Student: The target is bacterial large ribosomal subunit protein uL30: MAEAKTNQLKITQVRSTIGARWRQRESLRTLGLRKIRQSVIRDDTPQTRGLIATVHHLVQVEDA

The starting nanobody, numbered sequentially, is: EVQLVESGGGLVQPGGSLRLSCAASGFTFSTNSIAWFRQAPGKEREGVSGITISSGTTYYADSVKGRFTISSDNAKNTVYLQMNSLRPEDTAVYYCARFIPTPDGILYPNLVLYWGKGTLVTVSS

Predicted structure:
């Protein structure tokens, strides 16, 4: 049960997937990002942070 | 709301020391990572040092290794940057930042979740 305050992250795809490796494409898919300038809101969890790290040069993040 | 309040900036002679402080609120301090970035006039913001609070893991840019030390006081939700042996090229606005660390240990500005307002450090005779 999540009793702690969990910040939310706004994750925006800022570069295309052209030339991206399959793991990077898969991480974007898991985040729900499919195209440039698309943004998603996700909970700030270790799992989400791991996905962001995998695609760090394709996205920009901020507190939502 | 997230807040990062920097303090401790000022004017110091080359070779001198300063200690910067960053008081954090609005997020769970113990599970987060806090970094210092700096921006000199006409240059891009660059990562200086960071710390992952839960593990105590520290990060340093090559240009500051051995001169700067990052630490935290978890009871006060505060991160410190002890800057020793300061050089004129260290002159910049220093920003406290909440960030997402990567395994390569590099401080990426695009992974900064929140930027503080900055504190000016001037190293000049």
């Amino acid at each position: 049960m999540a009793e702690a305050k969990t910040n939310q992250l706004k994750i925006t795809q800022v570069r295309s997937t052209i030339g991206a490796r399959w793991r990077q494409r898969e991480s974007l898919r898991t985040l729900g990002l499919r195209k440039i300038r698309q943004s998603v809101i996700r909970d700030d969890t270790p799992q989400t942070r791991g996905l962001i790290a995998t695609v760090h040069h394709l996205v920009q993040v901020e507190d939502a | 709301e997230v807040q990062l309040v920097e303090s401790g900036g000022g004017l110091v002679q080359p070779g001198g020391s300063l200690r910067l402080s960053c008081a954090a609120s609005g997020f769970t301090f113990s599970t987060n990572s806090i970094a210092w970035f700096r921006q000199a006039p006409g240059k891009e913001r660059e990562g200086v040092s960071g710390i992952t609070i839960s593990s105590g893991t520290t990060y340093y840019a090559d240009s500051v290794k051995g001169r700067f030390t990052i630490s935290s006081d978890n009871a006060k939700n505060t991160v410190y940057l002890q800057m020793n042996s300061l050089r004129p090229e260290d002159t910049a606005v220093y920003y406290c930042a909440r960030f997402i660390p990567t395994p390569d240990g590099i401080l990426y500005p695009n992974l900064v979740l929140y930027w503080g307002k900055g504190t000016l450090v001037t190293v000049s005779s």

Tutor: All structures and binding outcomes here are computed, not measured.

Student: What happens to binding when the binder carries F27V?

Tutor: Predicted binding deteriorates. F27, in CDR1, only grazes the target's N7, yet with the smaller valine no reliable pose emerges. That faint contact doesn't explain the loss.

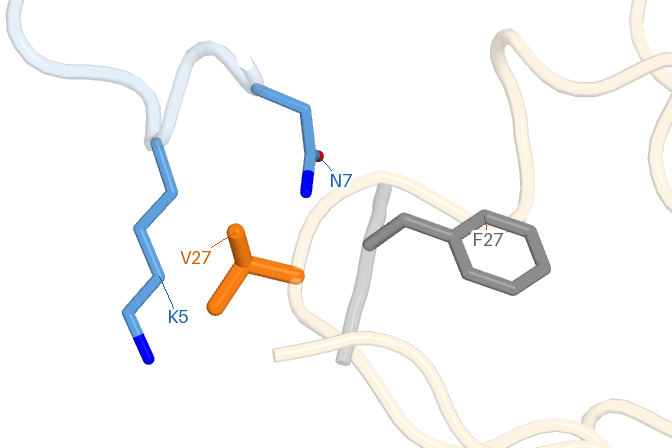
F27V laid onto the earlier pose near K5 and N7, with the old side chain gray, the new one orange and target residues blue. Each close-up shows one of several predicted models, with close polar atoms joined by dashes; the text goes by what most predictions agree on, which may be fewer bonds.

Student: Is the F27H+T28W version better than the reference, our best design so far?

Tutor: No, it's predicted to be poorer, with an uncertain pose. T28 has no steady target contact to lose. The two new rings may disturb CDR1, but their effects can't be separated.

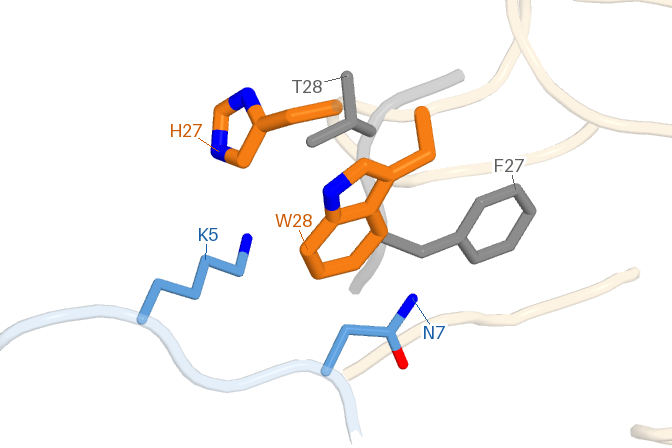
F27H+T28W near the target's K5 and N7.

Student: Rate T28K+L113S as positive, negative or null for affinity.

Tutor: Positive in the prediction, so this becomes the reference. K28 makes no steady contact. In CDR3, L113 lies against the target's L9, V61 and E62; serine keeps only the E62 contact and the backbone hydrogen bond to target D63.

Elsewhere, the binder's T31 backbone bonds to target R49, and its I100 reaches target V61. Binder R98 loses a salt bridge to target D44 but escapes the like charge of R49. A smaller residue may let the binder settle differently, though neither substitution earns the credit alone.

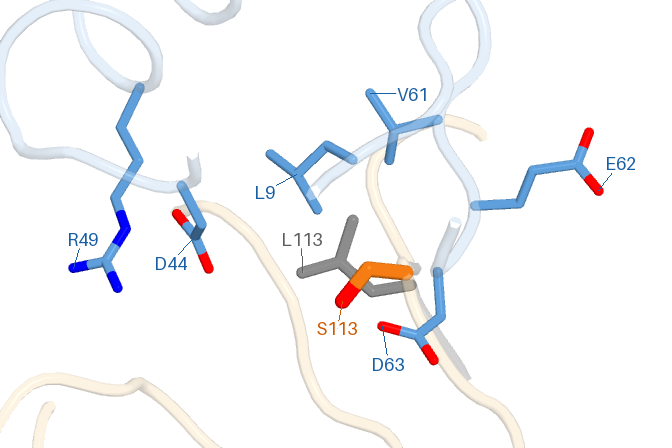
L113S with the target's L9, V61, E62 and D63.

Student: What does T31R+Y108D do to binding?

Tutor: Predicted binding falls sharply, leaving no dependable pose. Arginine brings positive charge near the target's R49, while aspartate removes the ring resting on target H56. Either could be responsible.

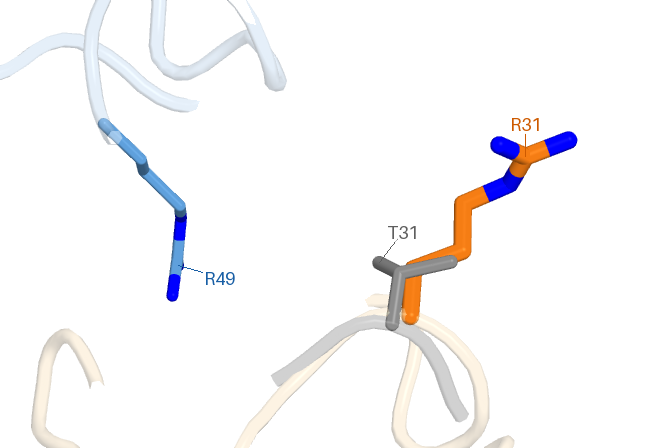
T31R beside the target's R49.

Student: Does T102L make a better binder than the reference?

Tutor: No, a far poorer one in the model, with no settled placement. T102, in CDR3, sits against A53 and H56 on the target's helix. I infer that leucine is too long there, or that the threonine hydroxyl helps shape the loop.

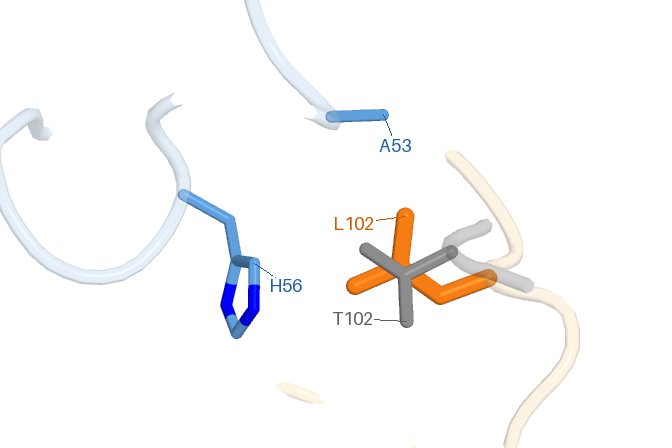
T102L beside the target's A53 and H56.

Student: How would you rate Y108I+N110S for affinity?

Tutor: Strongly negative, the prediction says, and the pose is unresolved. Isoleucine lacks the flat ring that Y108 lays against target H56. N110 hydrogen-bonds to the target backbone at H56 and V59, which serine may be too short to reach, and pairs backbone to backbone with V61. The blame could lie with either.

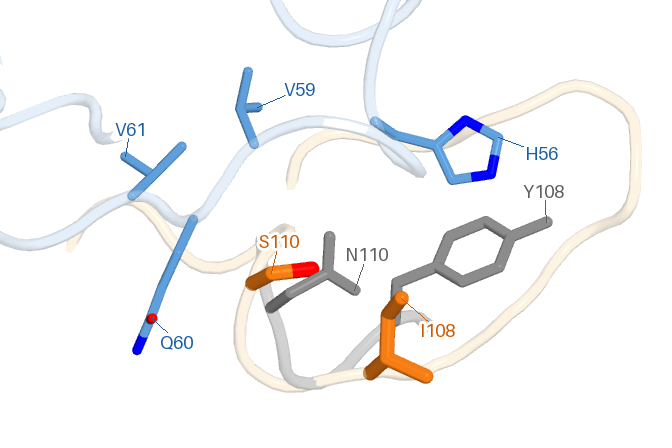
Y108I+N110S with the target's H56, V59 and V61.

Student: What happens with D104S+L111Y?

Tutor: Expected binding deteriorates greatly, without a credible pose. D104 only brushes the target's H56, whereas L111 nestles against it. Tyrosine may crowd that spot, though losing the aspartate could also matter.

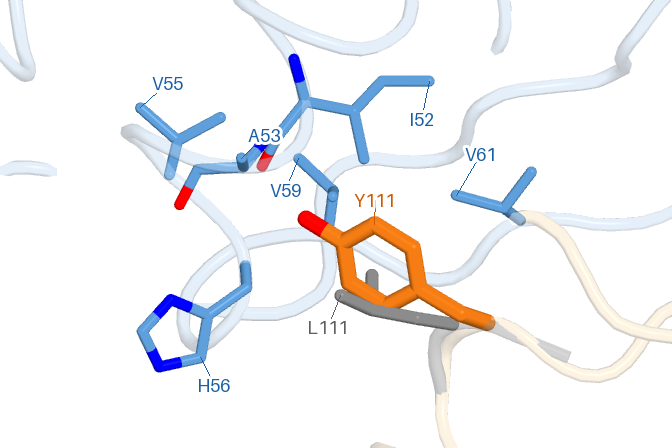
L111Y near the target's I52, H56 and V59.

Student: Is the I100K version better than the reference?

Tutor: No, it's predicted to be much poorer, and no convincing complex forms. I100 lies against the target's I52, V61 and R49. Lysine would put a positive charge between hydrophobic side chains and an arginine, a likely mismatch with both.

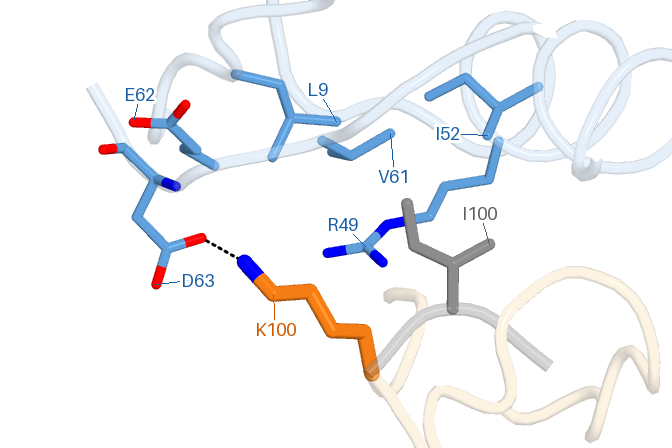
I100K among the target's R49, I52 and V61.

Student: And L111F: positive, negative or null?

Tutor: Strongly negative for predicted affinity, with no reliable pose. Phenylalanine is hydrophobic like leucine, so the contact with target H56 seems to depend on shape. That fits the earlier tyrosine result too.

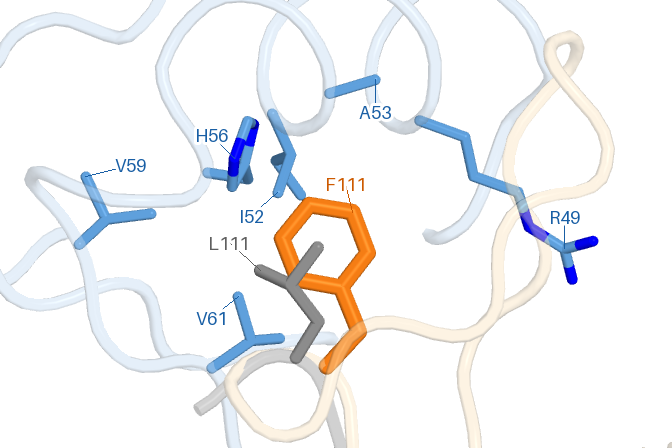
L111F near the target's I52, H56 and V59.

Student: How does binding respond to S113F?

Tutor: It drops steeply in the prediction. The ring touches the target's L9, V61, E62 and D63, and the backbone bond to D63 survives. However, the binder's T31 and N32 both lose their hydrogen bonds to target R49. Bulk here may shift CDR1, so more local contact need not help.

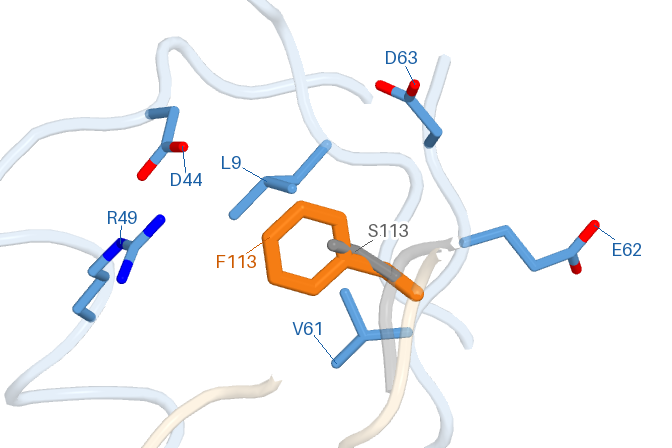
S113F with the target's L9, V61, E62 and D63.

Student: Does T31S+S113L beat the reference?

Tutor: No, it's a poorer binder in the model. Leucine regains the target's L9 and V61, but S31 no longer bonds to target R49, and binder I100 leaves V61. Binder R98 again pairs with target D44 and sits close to R49. This largely reverses the contact changes of T28K+L113S, hinting that serine suits 113, although T31S clouds the comparison.

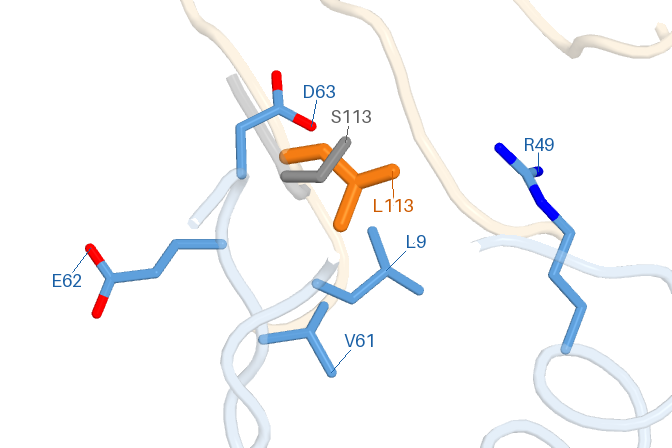
S113L with the target's L9, V61, E62 and D63.

Student: What is your rating for D104Y+S113M?

Tutor: Strongly negative, as computed, and the pose is undetermined. Tyrosine replaces a charge at the fringe of target H56, and methionine lengthens the side chain beside target E62. Crowding is plausible at either site.

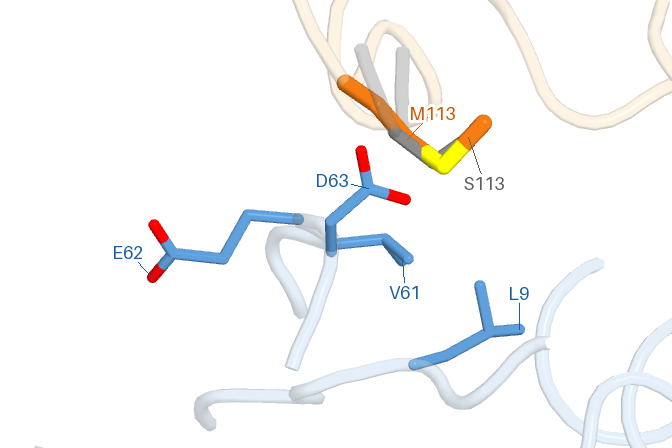
S113M near the target's L9, V61, E62 and D63.

Student: What happens when the binder carries L111G+S113R?

Tutor: Predicted binding weakens greatly, with no trustworthy pose. Glycine removes the side chain that meets target H56 and may loosen CDR3. Arginine looks complementary to the target's acidic E62 and D63, but any attraction doesn't rescue this pair.

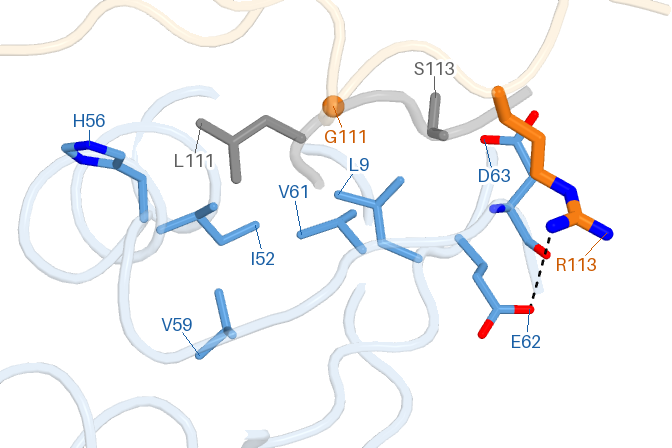
L111G+S113R near the target's H56, E62 and D63.

Student: Is V112S+S113H an improvement on the reference?

Tutor: No, it's expected to bind far more poorly, and its placement is unclear. V112 only skims the target's V61 and E62, so it may mainly support the loop. A polar residue there, or a ring at 113, could upset the backbone pairing with target D63.

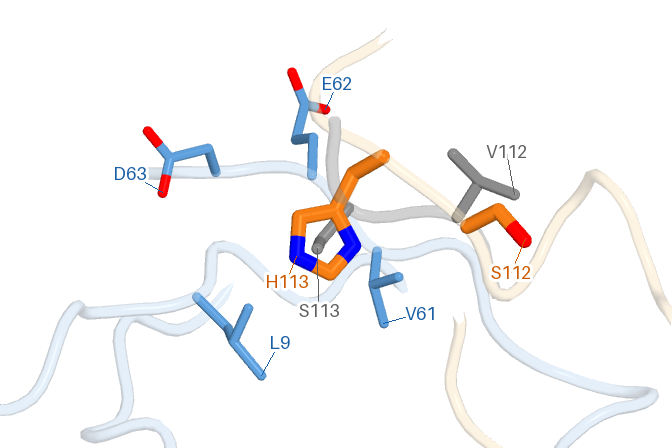
V112S+S113H laid onto the earlier pose near the target's V61, E62 and D63.

Student: How does V112L rate for affinity?

Tutor: Strongly negative in the model. Leucine contacts the target's L9, V61, E62 and D63 and gains a backbone bond to V61, but binder S113 loses its backbone bond to D63. The binder's T31 also lets go of target R49, and I100 of V61, while R98 returns to target D44 and the repulsive R49. The loop seems to slip out of alignment along the target strand.

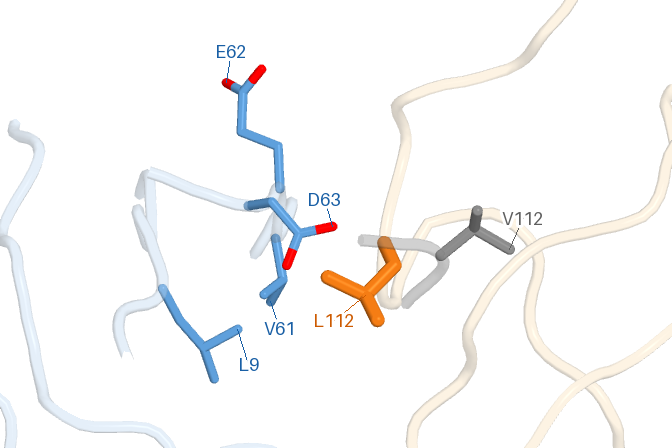
V112L with the target's L9, V61, E62 and D63.

Student: What does F27D+Y108W do to binding?

Tutor: Predicted binding deteriorates sharply, with no dependable pose. Aspartate puts charge at a hydrophobic CDR1 position, and tryptophan enlarges the ring against target H56. Every replacement of Y108 has had a partner substitution, so its own importance remains uncertain.

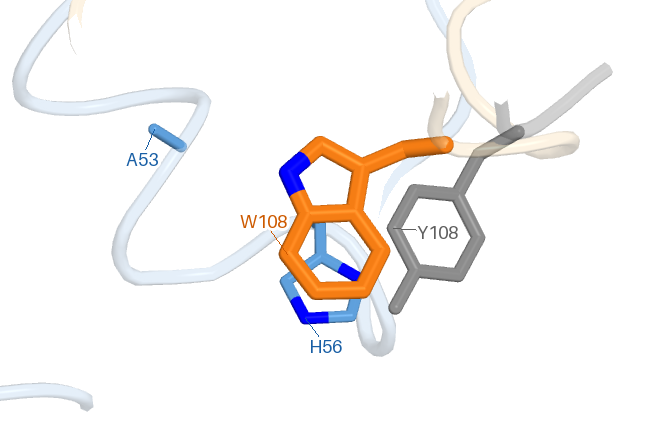
Y108W beside the target's A53 and H56.

Student: Is F27V, made on the current reference, a better binder?

Tutor: Yes, it's predicted to be better, and it becomes the reference. Valine still just grazes target N7; the changes lie elsewhere. Binder S113 now nestles against target D63 with an added hydrogen bond, and binder R98 regains target D44 without the R49 clash. The binder's N32 loses target R49, and its I100 loses I52 and V61.

The same substitution hurts the starting design, so its effect depends on T28K+L113S, perhaps because leucine at 113 cannot offer serine's extra bond.

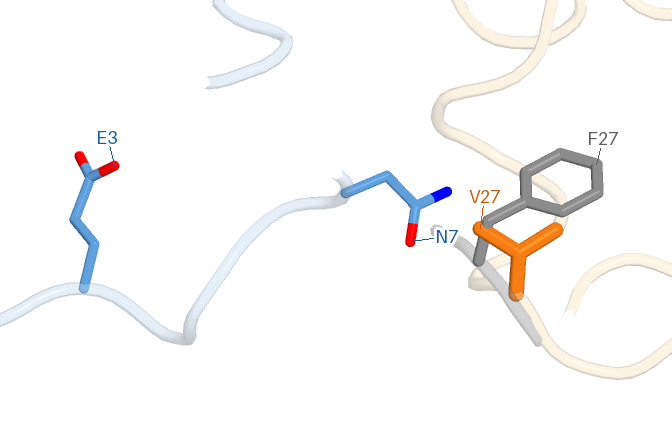
F27V near the target's E3 and N7.

Student: Would you rate T31N+N32S positive, negative or null?

Tutor: Positive for predicted affinity, and both are kept. Where T31 offers a backbone bond to target R49, N31 bonds to both R49 and the backbone of target D44, which suits an amide able to donate and accept hydrogen bonds. Position 32 has no steady contact before or after. The backbones of binder G26 and K28 also bond to target N7, and binder R98 settles against D63. CDR1 appears better anchored, though the credit belongs to the pair.

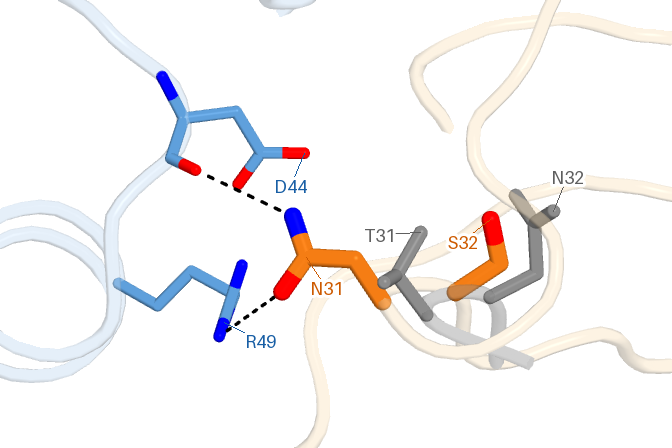
T31N+N32S near the target's D44 and R49.

Student: Which design is best overall?

Tutor: That one, carrying F27V+T28K+T31N+N32S+L113S. It is predicted to bind far better than the start, with moderate confidence in its interface.

Its sequence is: EVQLVESGGGLVQPGGSLRLSCAASGVKFSNSSIAWFRQAPGKEREGVSGITISSGTTYYADSVKGRFTISSDNAKNTVYLQMNSLRPEDTAVYYCARFIPTPDGILYPNLVSYWGKGTLVTVSS

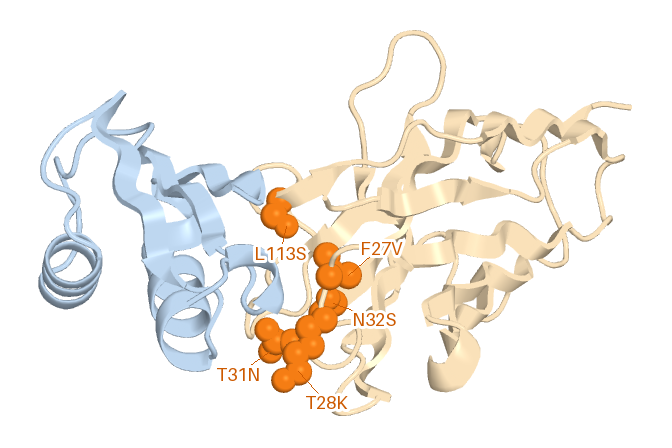
The final complex, with the target pale blue, the binder pale orange and side chains that differ from the start as orange spheres.

Student: What does this target want from a binder?

Tutor: The predictions favor a closely fitted CDR3. Against the target helix, from R49 to H56, that means hydrophobic I100, compact T102 and nonaromatic L111, probably with the ring of Y108. Along the target strand, they favor the backbone bonds made by binder N110, V112 left as it is, and a small, polar S113 at target D63. Binder R98 supplies positive charge for the target's D44 and D63. In CDR1, they favor N31, alongside S32, reaching target D44 and R49, backbone bonds to target N7, and V27 once K28 and S113 are present.

They disfavor positive charge near target R49, aromatic rings at binder positions 111 and 113, and longer side chains at 102 and 112. Above all, they argue against adding local contact at the cost of hydrogen bonds elsewhere.